# Side-chain changes at the interface of an antibody Fv and a GNAT family N-acetyltransferase

The target was a GNAT family N-acetyltransferase from Oceanobacillus: MKVMPVKHATYEQLDDFLTRNDRIDKPLLFDKGFVVEIGGRIEASFILDELDSGGYWLKQLYITQSHAAKLPVLLETILQIARKQEAKIVYVHSHQPVVDILLESLDFQQEKNKQNIPEKSVTSGCWWSYHVS

The starting antibody Fv, numbered sequentially along each chain, was: VH: EVKLVESEGGLVQPGSSMKFSCTASGFTFSIHRMAWVRQVPGKGLEWVANIRRNGDSTDYLDSLKSRFIISRDNAKNILYLQMSSLKSEDTATYYCARLGMARGMTYWGQGTTLTVSS VL: DIVMTQSQKFMSTSVGDRVSVTCKASQNVFNLLAWYQQKPGQSPKALIYSVDERLSGVPDRFTGSGSGTDFTLTINNVQSEDLAYFCQQFFKGKTTFGGGTKLEIK

All structures and binding outcomes described here were computed, and none was measured.

## The target loop at D107 and the preceding helix

Heavy-chain R53H rendered the binder far less sticky toward the target in the prediction. In the starting design, this CDR-H2 arginine formed a salt bridge with target D107, lay against Y130 and hydrogen-bonded to the backbone of H131. The histidine design could not be placed reliably on the target. Shorter and mostly uncharged, histidine was probably unable to serve these neighbouring sites at once.

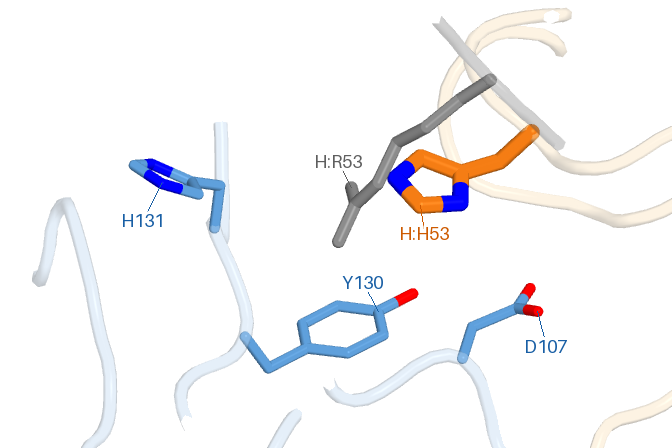
Heavy-chain R53H near target D107, Y130 and H131, with the old side chain gray, the new one orange and target residues blue. In every panel, a dashed line is a polar contact in that particular model; only those that persist from model to model count as bonds in the text.

Light-chain G93R gave what was predicted to be a poorer binder than the starting design. The CDR-L3 glycine had no steady target contact, whereas arginine formed a salt bridge with target E104. Heavy-chain T28 also gained a hydrogen bond to target R83, but light-chain K92 lost its backbone hydrogen bond to target S105. That loss may have outweighed the additions.

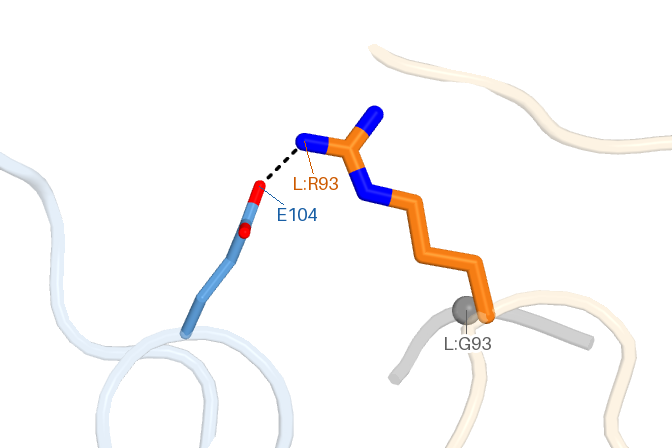
Light-chain G93R beside target E104.

Light-chain K92S was flagged for a large predicted loss of affinity. The lysine had rested against target I101 while making the backbone hydrogen bond to S105, and no dependable complex emerged with serine. The long hydrocarbon stem of lysine plausibly covered I101 in a way that a short, polar side chain could not.

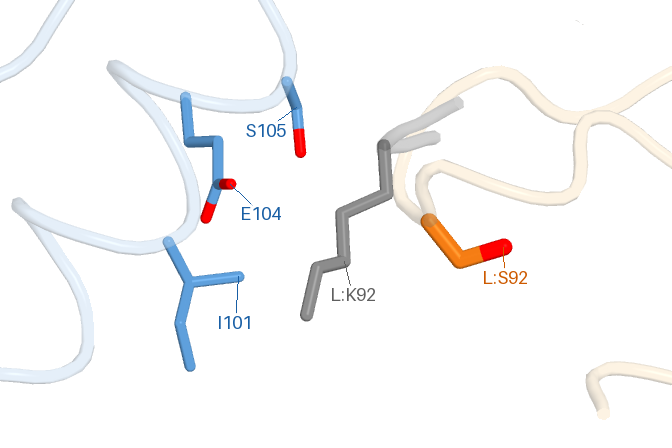
Light-chain K92S with target I101, E104 and S105.

## The helical surfaces around target V73 and S105

Under light-chain Y49Q, predicted affinity moved sharply downward. This framework tyrosine had leaned on target V73, and the glutamine design had no clear binding position. An aromatic ring likely suited the nonpolar valine better than a flexible amide did.

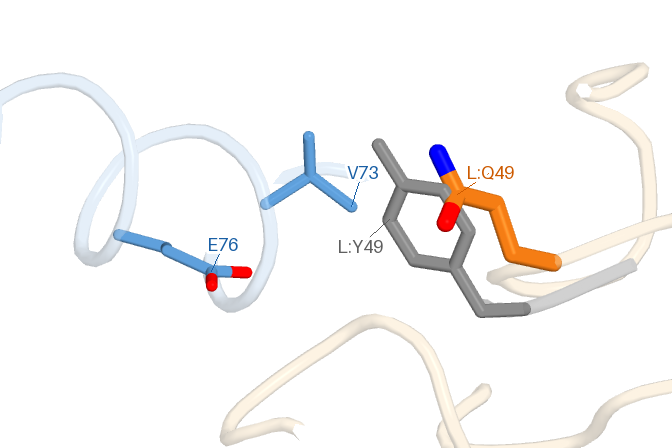
Light-chain Y49Q near target V73 and E76.

With heavy-chain R33F/R103K and light-chain S50A swapped in, the Fv ended up a much weaker predicted binder. Heavy-chain R33, in CDR-H1, had hydrogen-bonded to the backbone of target S105 and contacted D107, while heavy-chain R103, in CDR-H3, had formed a salt bridge with target E76. Light-chain S50, in CDR-L2, had only grazed target P72 and V73. The new complex was too uncertain to interpret, and no single change could be blamed.

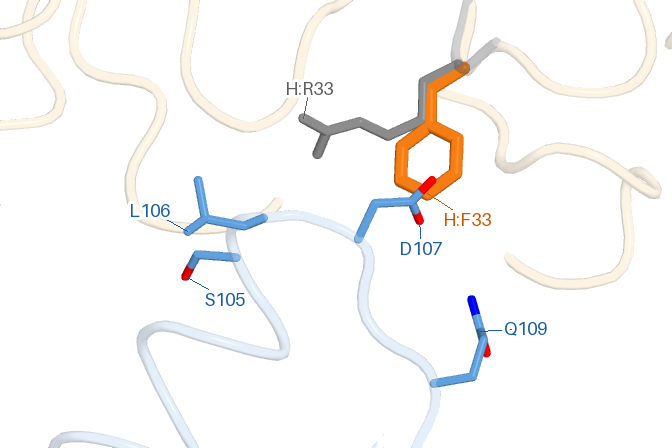
Heavy-chain R33F, laid onto the earlier design's pose, with target S105, L106, D107 and Q109.

When light-chain F90W was introduced, the modelled complex was tighter. Both the old and the new ring at this CDR-L3 position made only marginal contact with target S105, so direct contact did not explain the gain. The adjacent light-chain F91, however, now reached target L102, suggesting that the larger ring had helped position its neighbour on the hydrophobic face of the helix. The change was carried forward into the best design so far.

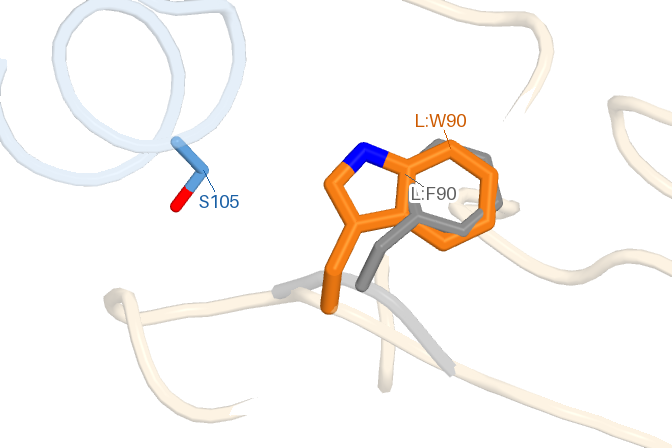
Light-chain F90W beside target S105.

## CDR-H2 and the light-chain loops along target V98 to F108

Heavy-chain R52T with light-chain F30L/N31T made predicted binding far weaker than in the best design so far. Heavy-chain R52 had formed a salt bridge with target D107 and hydrogen bonds to the backbones of E104 and F108; threonine scarcely reached D107. In CDR-L1, light-chain L30 kept contact with target V98 and added L102, while light-chain T31 touched target A69 without the former hydrogen bond. Light-chain Y49 gained contact with target V73, but light-chain L32 and F91 lost target L106 and L102, respectively. Removal of the arginine was a plausible cause, though it was not tested alone.

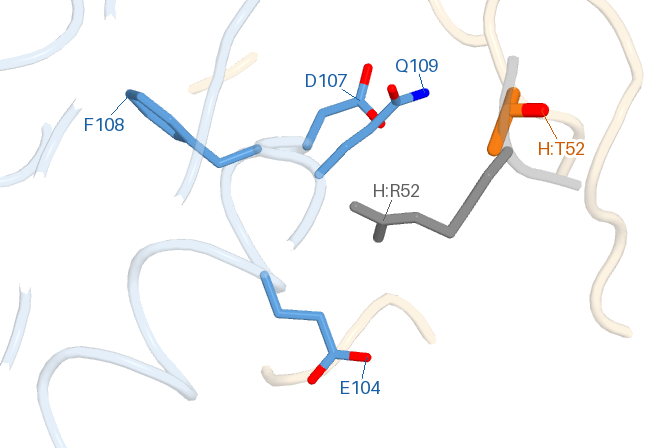
Heavy-chain R52T with target E104, D107, F108 and Q109.

Heavy-chain R53M was computed to give a much poorer binder than the best design so far. Methionine still lay against target D107, but lacked the arginine's salt bridge and its hydrogen bond to that residue's backbone. A new salt bridge from heavy-chain R33 to target D107 did not compensate. Together with the histidine result, this suggested that the position needed charge and hydrogen-bond donors as well as length.

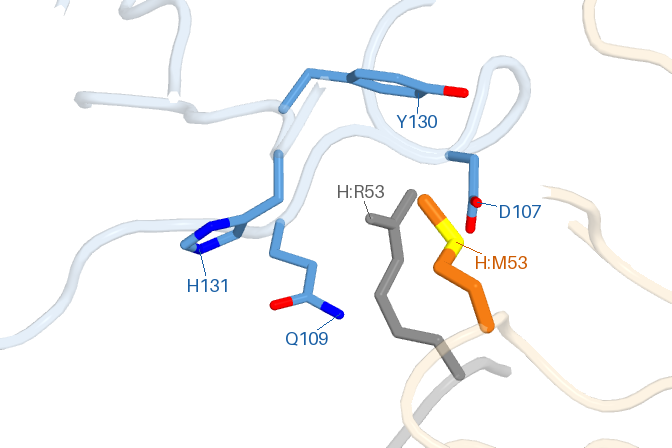
Heavy-chain R53M among target D107, Q109, Y130 and H131.

Light-chain K92R registered as roughly neutral for predicted affinity. Arginine preserved both the packing against target I101 and the backbone hydrogen bond to S105. Unlike serine, either long, basic side chain appeared adequate here, and lysine was retained.

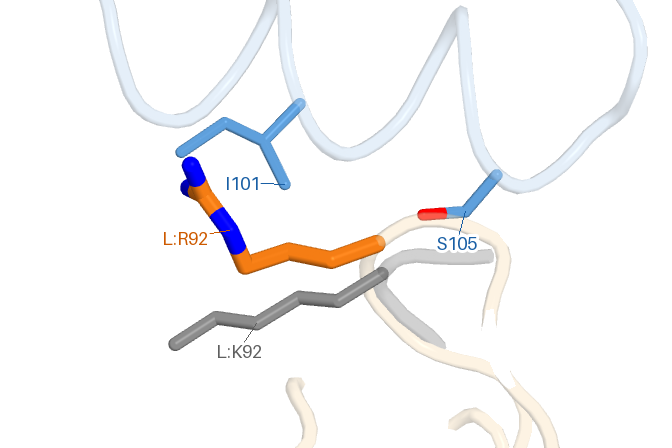
Light-chain K92R next to target I101 and S105.

## CDR-H3 and target E76

Under heavy-chain R103N, computed affinity fell. Arginine had lain along target E76 and paired with its charge, whereas the shorter, neutral asparagine made little contact with it. The lost salt bridge was the likely cause in this design, and the change was dropped.

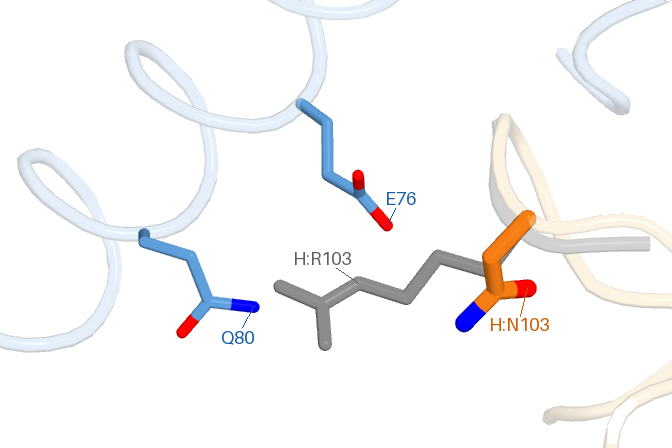
Heavy-chain R103N with target E76 and Q80.

Swapping in heavy-chain I31L/A102S and light-chain G93R produced a stronger predicted binder. Heavy-chain L31, in CDR-H1, touched target S133 as isoleucine had. Heavy-chain A102 had rested on target P72 and E76; serine sat against P72 and V73 and made both side-chain and backbone hydrogen bonds with E76. Light-chain R93 formed a salt bridge with target E104. Meanwhile, heavy-chain M101 lost contact with target L75, and heavy-chain R103 released target E76.

Serine thus seemed to have taken over as the glutamate's polar partner, although no change could be credited individually. Light-chain G93R had been unfavorable alone in the starting design, but here light-chain K92 kept its bond to target S105, so the arginine's effect may have depended on its surroundings. All three changes were carried forward.

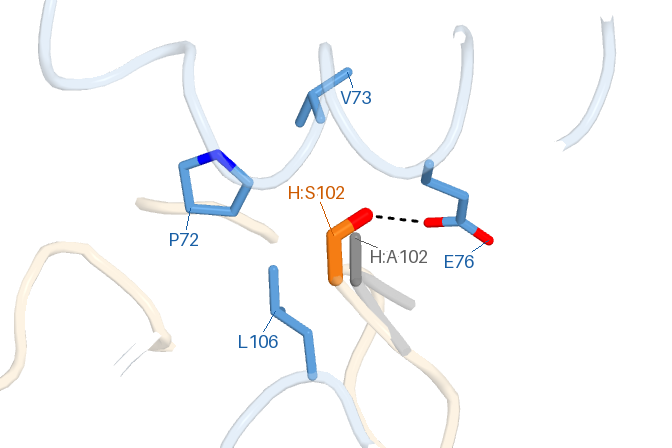
Heavy-chain A102S with target P72, V73, E76 and L106.

When heavy-chain S102R was introduced, the predicted complex was weaker. Arginine stayed against target P72 and V73 and replaced the hydrogen bonds to E76 with a salt bridge. Light-chain F91 gained a backbone hydrogen bond to target S105, but light-chain D52 and E53, in CDR-L2, both lost their salt bridges to target K70. Fitting a bulky residue where alanine and serine had sat may have shifted the Fv on this helix.

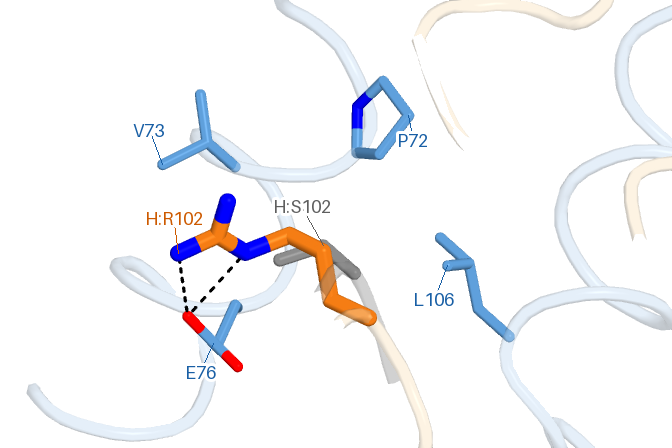
Heavy-chain S102R against target P72, V73, E76 and L106.

## CDR-H1 at target S105 and D107

Heavy-chain R33K/R53H with light-chain K92R left the Fv with far lower predicted affinity than the best design so far. Heavy-chain K33 formed a salt bridge with target D107 but lost the hydrogen bond to the S105 backbone. Heavy-chain H53 gave up target D107 and Y130 and only brushed H131, while light-chain R92 kept the lysine's contacts.

Elsewhere, heavy-chain D56 gained a hydrogen bond to target Q109. At target E76, heavy-chain R103 regained its salt bridge and heavy-chain S102 traded its backbone hydrogen bond for packing. The earlier single changes pointed to heavy-chain R53H as a likely contributor, leaving the effect of heavy-chain R33K unresolved.

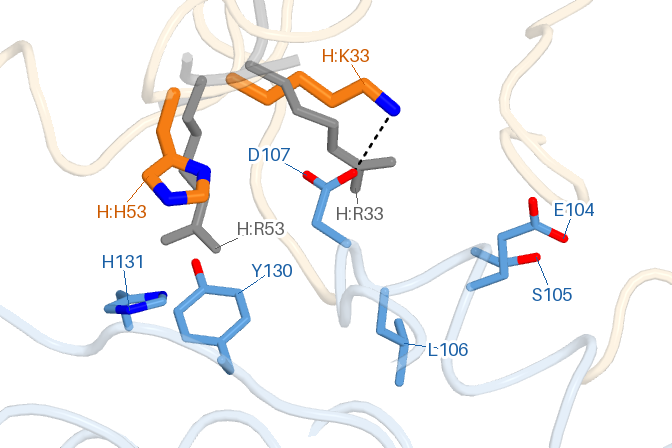
Heavy-chain R33K/R53H with target E104, S105, L106, D107, Y130 and H131.

Heavy-chain R33H alone was predicted to bind far more poorly than the best design so far. Arginine had spanned the backbone of target S105 and the nearby D107, and with histidine no trustworthy arrangement was found. The reach and hydrogen bonding of arginine therefore seemed important where the target helix gave way to the loop.

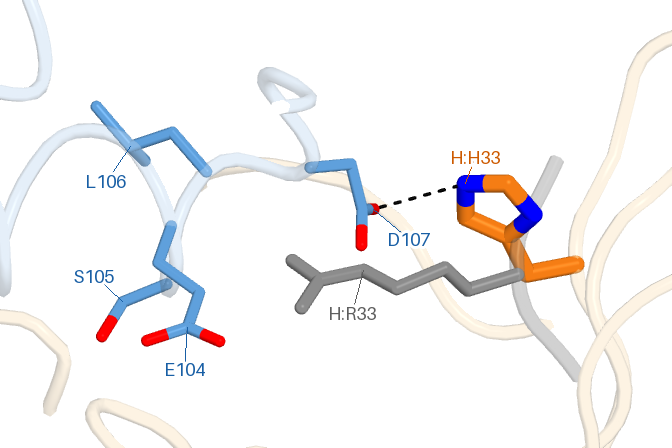
Heavy-chain R33H near target E104, S105, L106 and D107.

## CDR-L1 and its neighbours at target A69 to E76

Heavy-chain S102D with light-chain L32I/Y49S was marked by a large computed loss of affinity. Heavy-chain S102 had hydrogen-bonded to target E76, light-chain L32 had nestled among target P72, L102 and L106, and light-chain Y49 had only skimmed target V73. The new design could not be positioned with confidence. Aspartate may have been repelled by target E76, and the differently branched isoleucine may have fitted poorly, but the three effects were not separated.

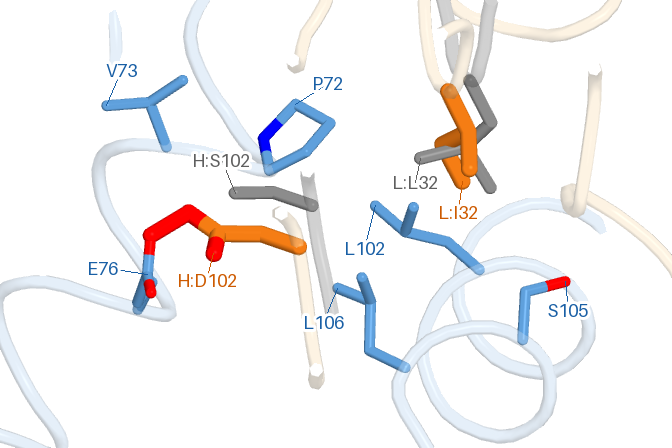
Heavy-chain S102D and light-chain L32I with target P72, V73, E76, L102, S105 and L106.

Under light-chain N31G, predicted affinity moved upward. Asparagine had contacted target A69 and hydrogen-bonded to its backbone; glycine hardly met it, but light-chain Y49 settled back onto target V73. The contacts explained the gain only in part. Glycine may have relaxed CDR-L1 or made room for a better fit nearby, and the change was kept.

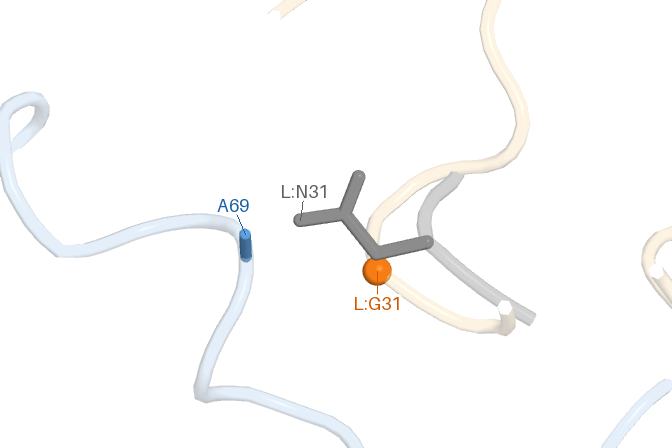
Light-chain N31G beside target A69.

## The interface as a whole

The best design overall carried heavy-chain I31L/A102S and light-chain N31G/F90W/G93R. Its interface was modelled with confidence, and it was predicted to bind far better than the starting Fv.

Its sequence was: VH: EVKLVESEGGLVQPGSSMKFSCTASGFTFSLHRMAWVRQVPGKGLEWVANIRRNGDSTDYLDSLKSRFIISRDNAKNILYLQMSSLKSEDTATYYCARLGMSRGMTYWGQGTTLTVSS VL: DIVMTQSQKFMSTSVGDRVSVTCKASQNVFGLLAWYQQKPGQSPKALIYSVDERLSGVPDRFTGSGSGTDFTLTINNVQSEDLAYFCQQWFKRKTTFGGGTKLEIK

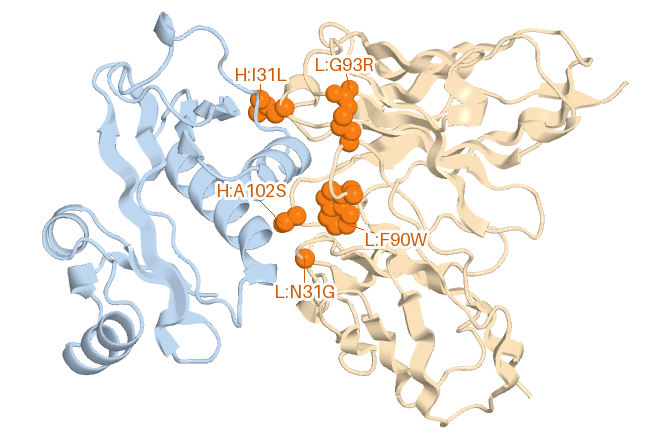
The whole final complex, with the target pale blue, the binder pale orange and side chains that differ from the start as orange spheres.

The predictions favored arginines at heavy-chain positions 33, 52 and 53, surrounding target D107 and hydrogen-bonding to the nearby backbone. The evidence was clearest for positions 33 and 53, which were changed singly. Target E76 was best met by a small hydrogen-bond donor, serine, at heavy-chain position 102, although that gain came with other changes. Light-chain D52 and E53 supplied negative charge for target K70, and light-chain R93 paired with target E104.

The nonpolar faces of the target helices were covered by heavy-chain M101 and light-chain F30, L32, Y49 and F91. Around them, the predictions preferred tryptophan at light-chain position 90, a long basic residue at 92 and glycine at 31.

They argued against replacing any of the three arginines around target D107, putting serine at light-chain position 92 or removing the ring of light-chain Y49. At heavy-chain position 102, bulk and possibly negative charge were to be avoided. A new salt bridge was no assurance of better predicted binding, particularly when it came at the expense of existing contacts.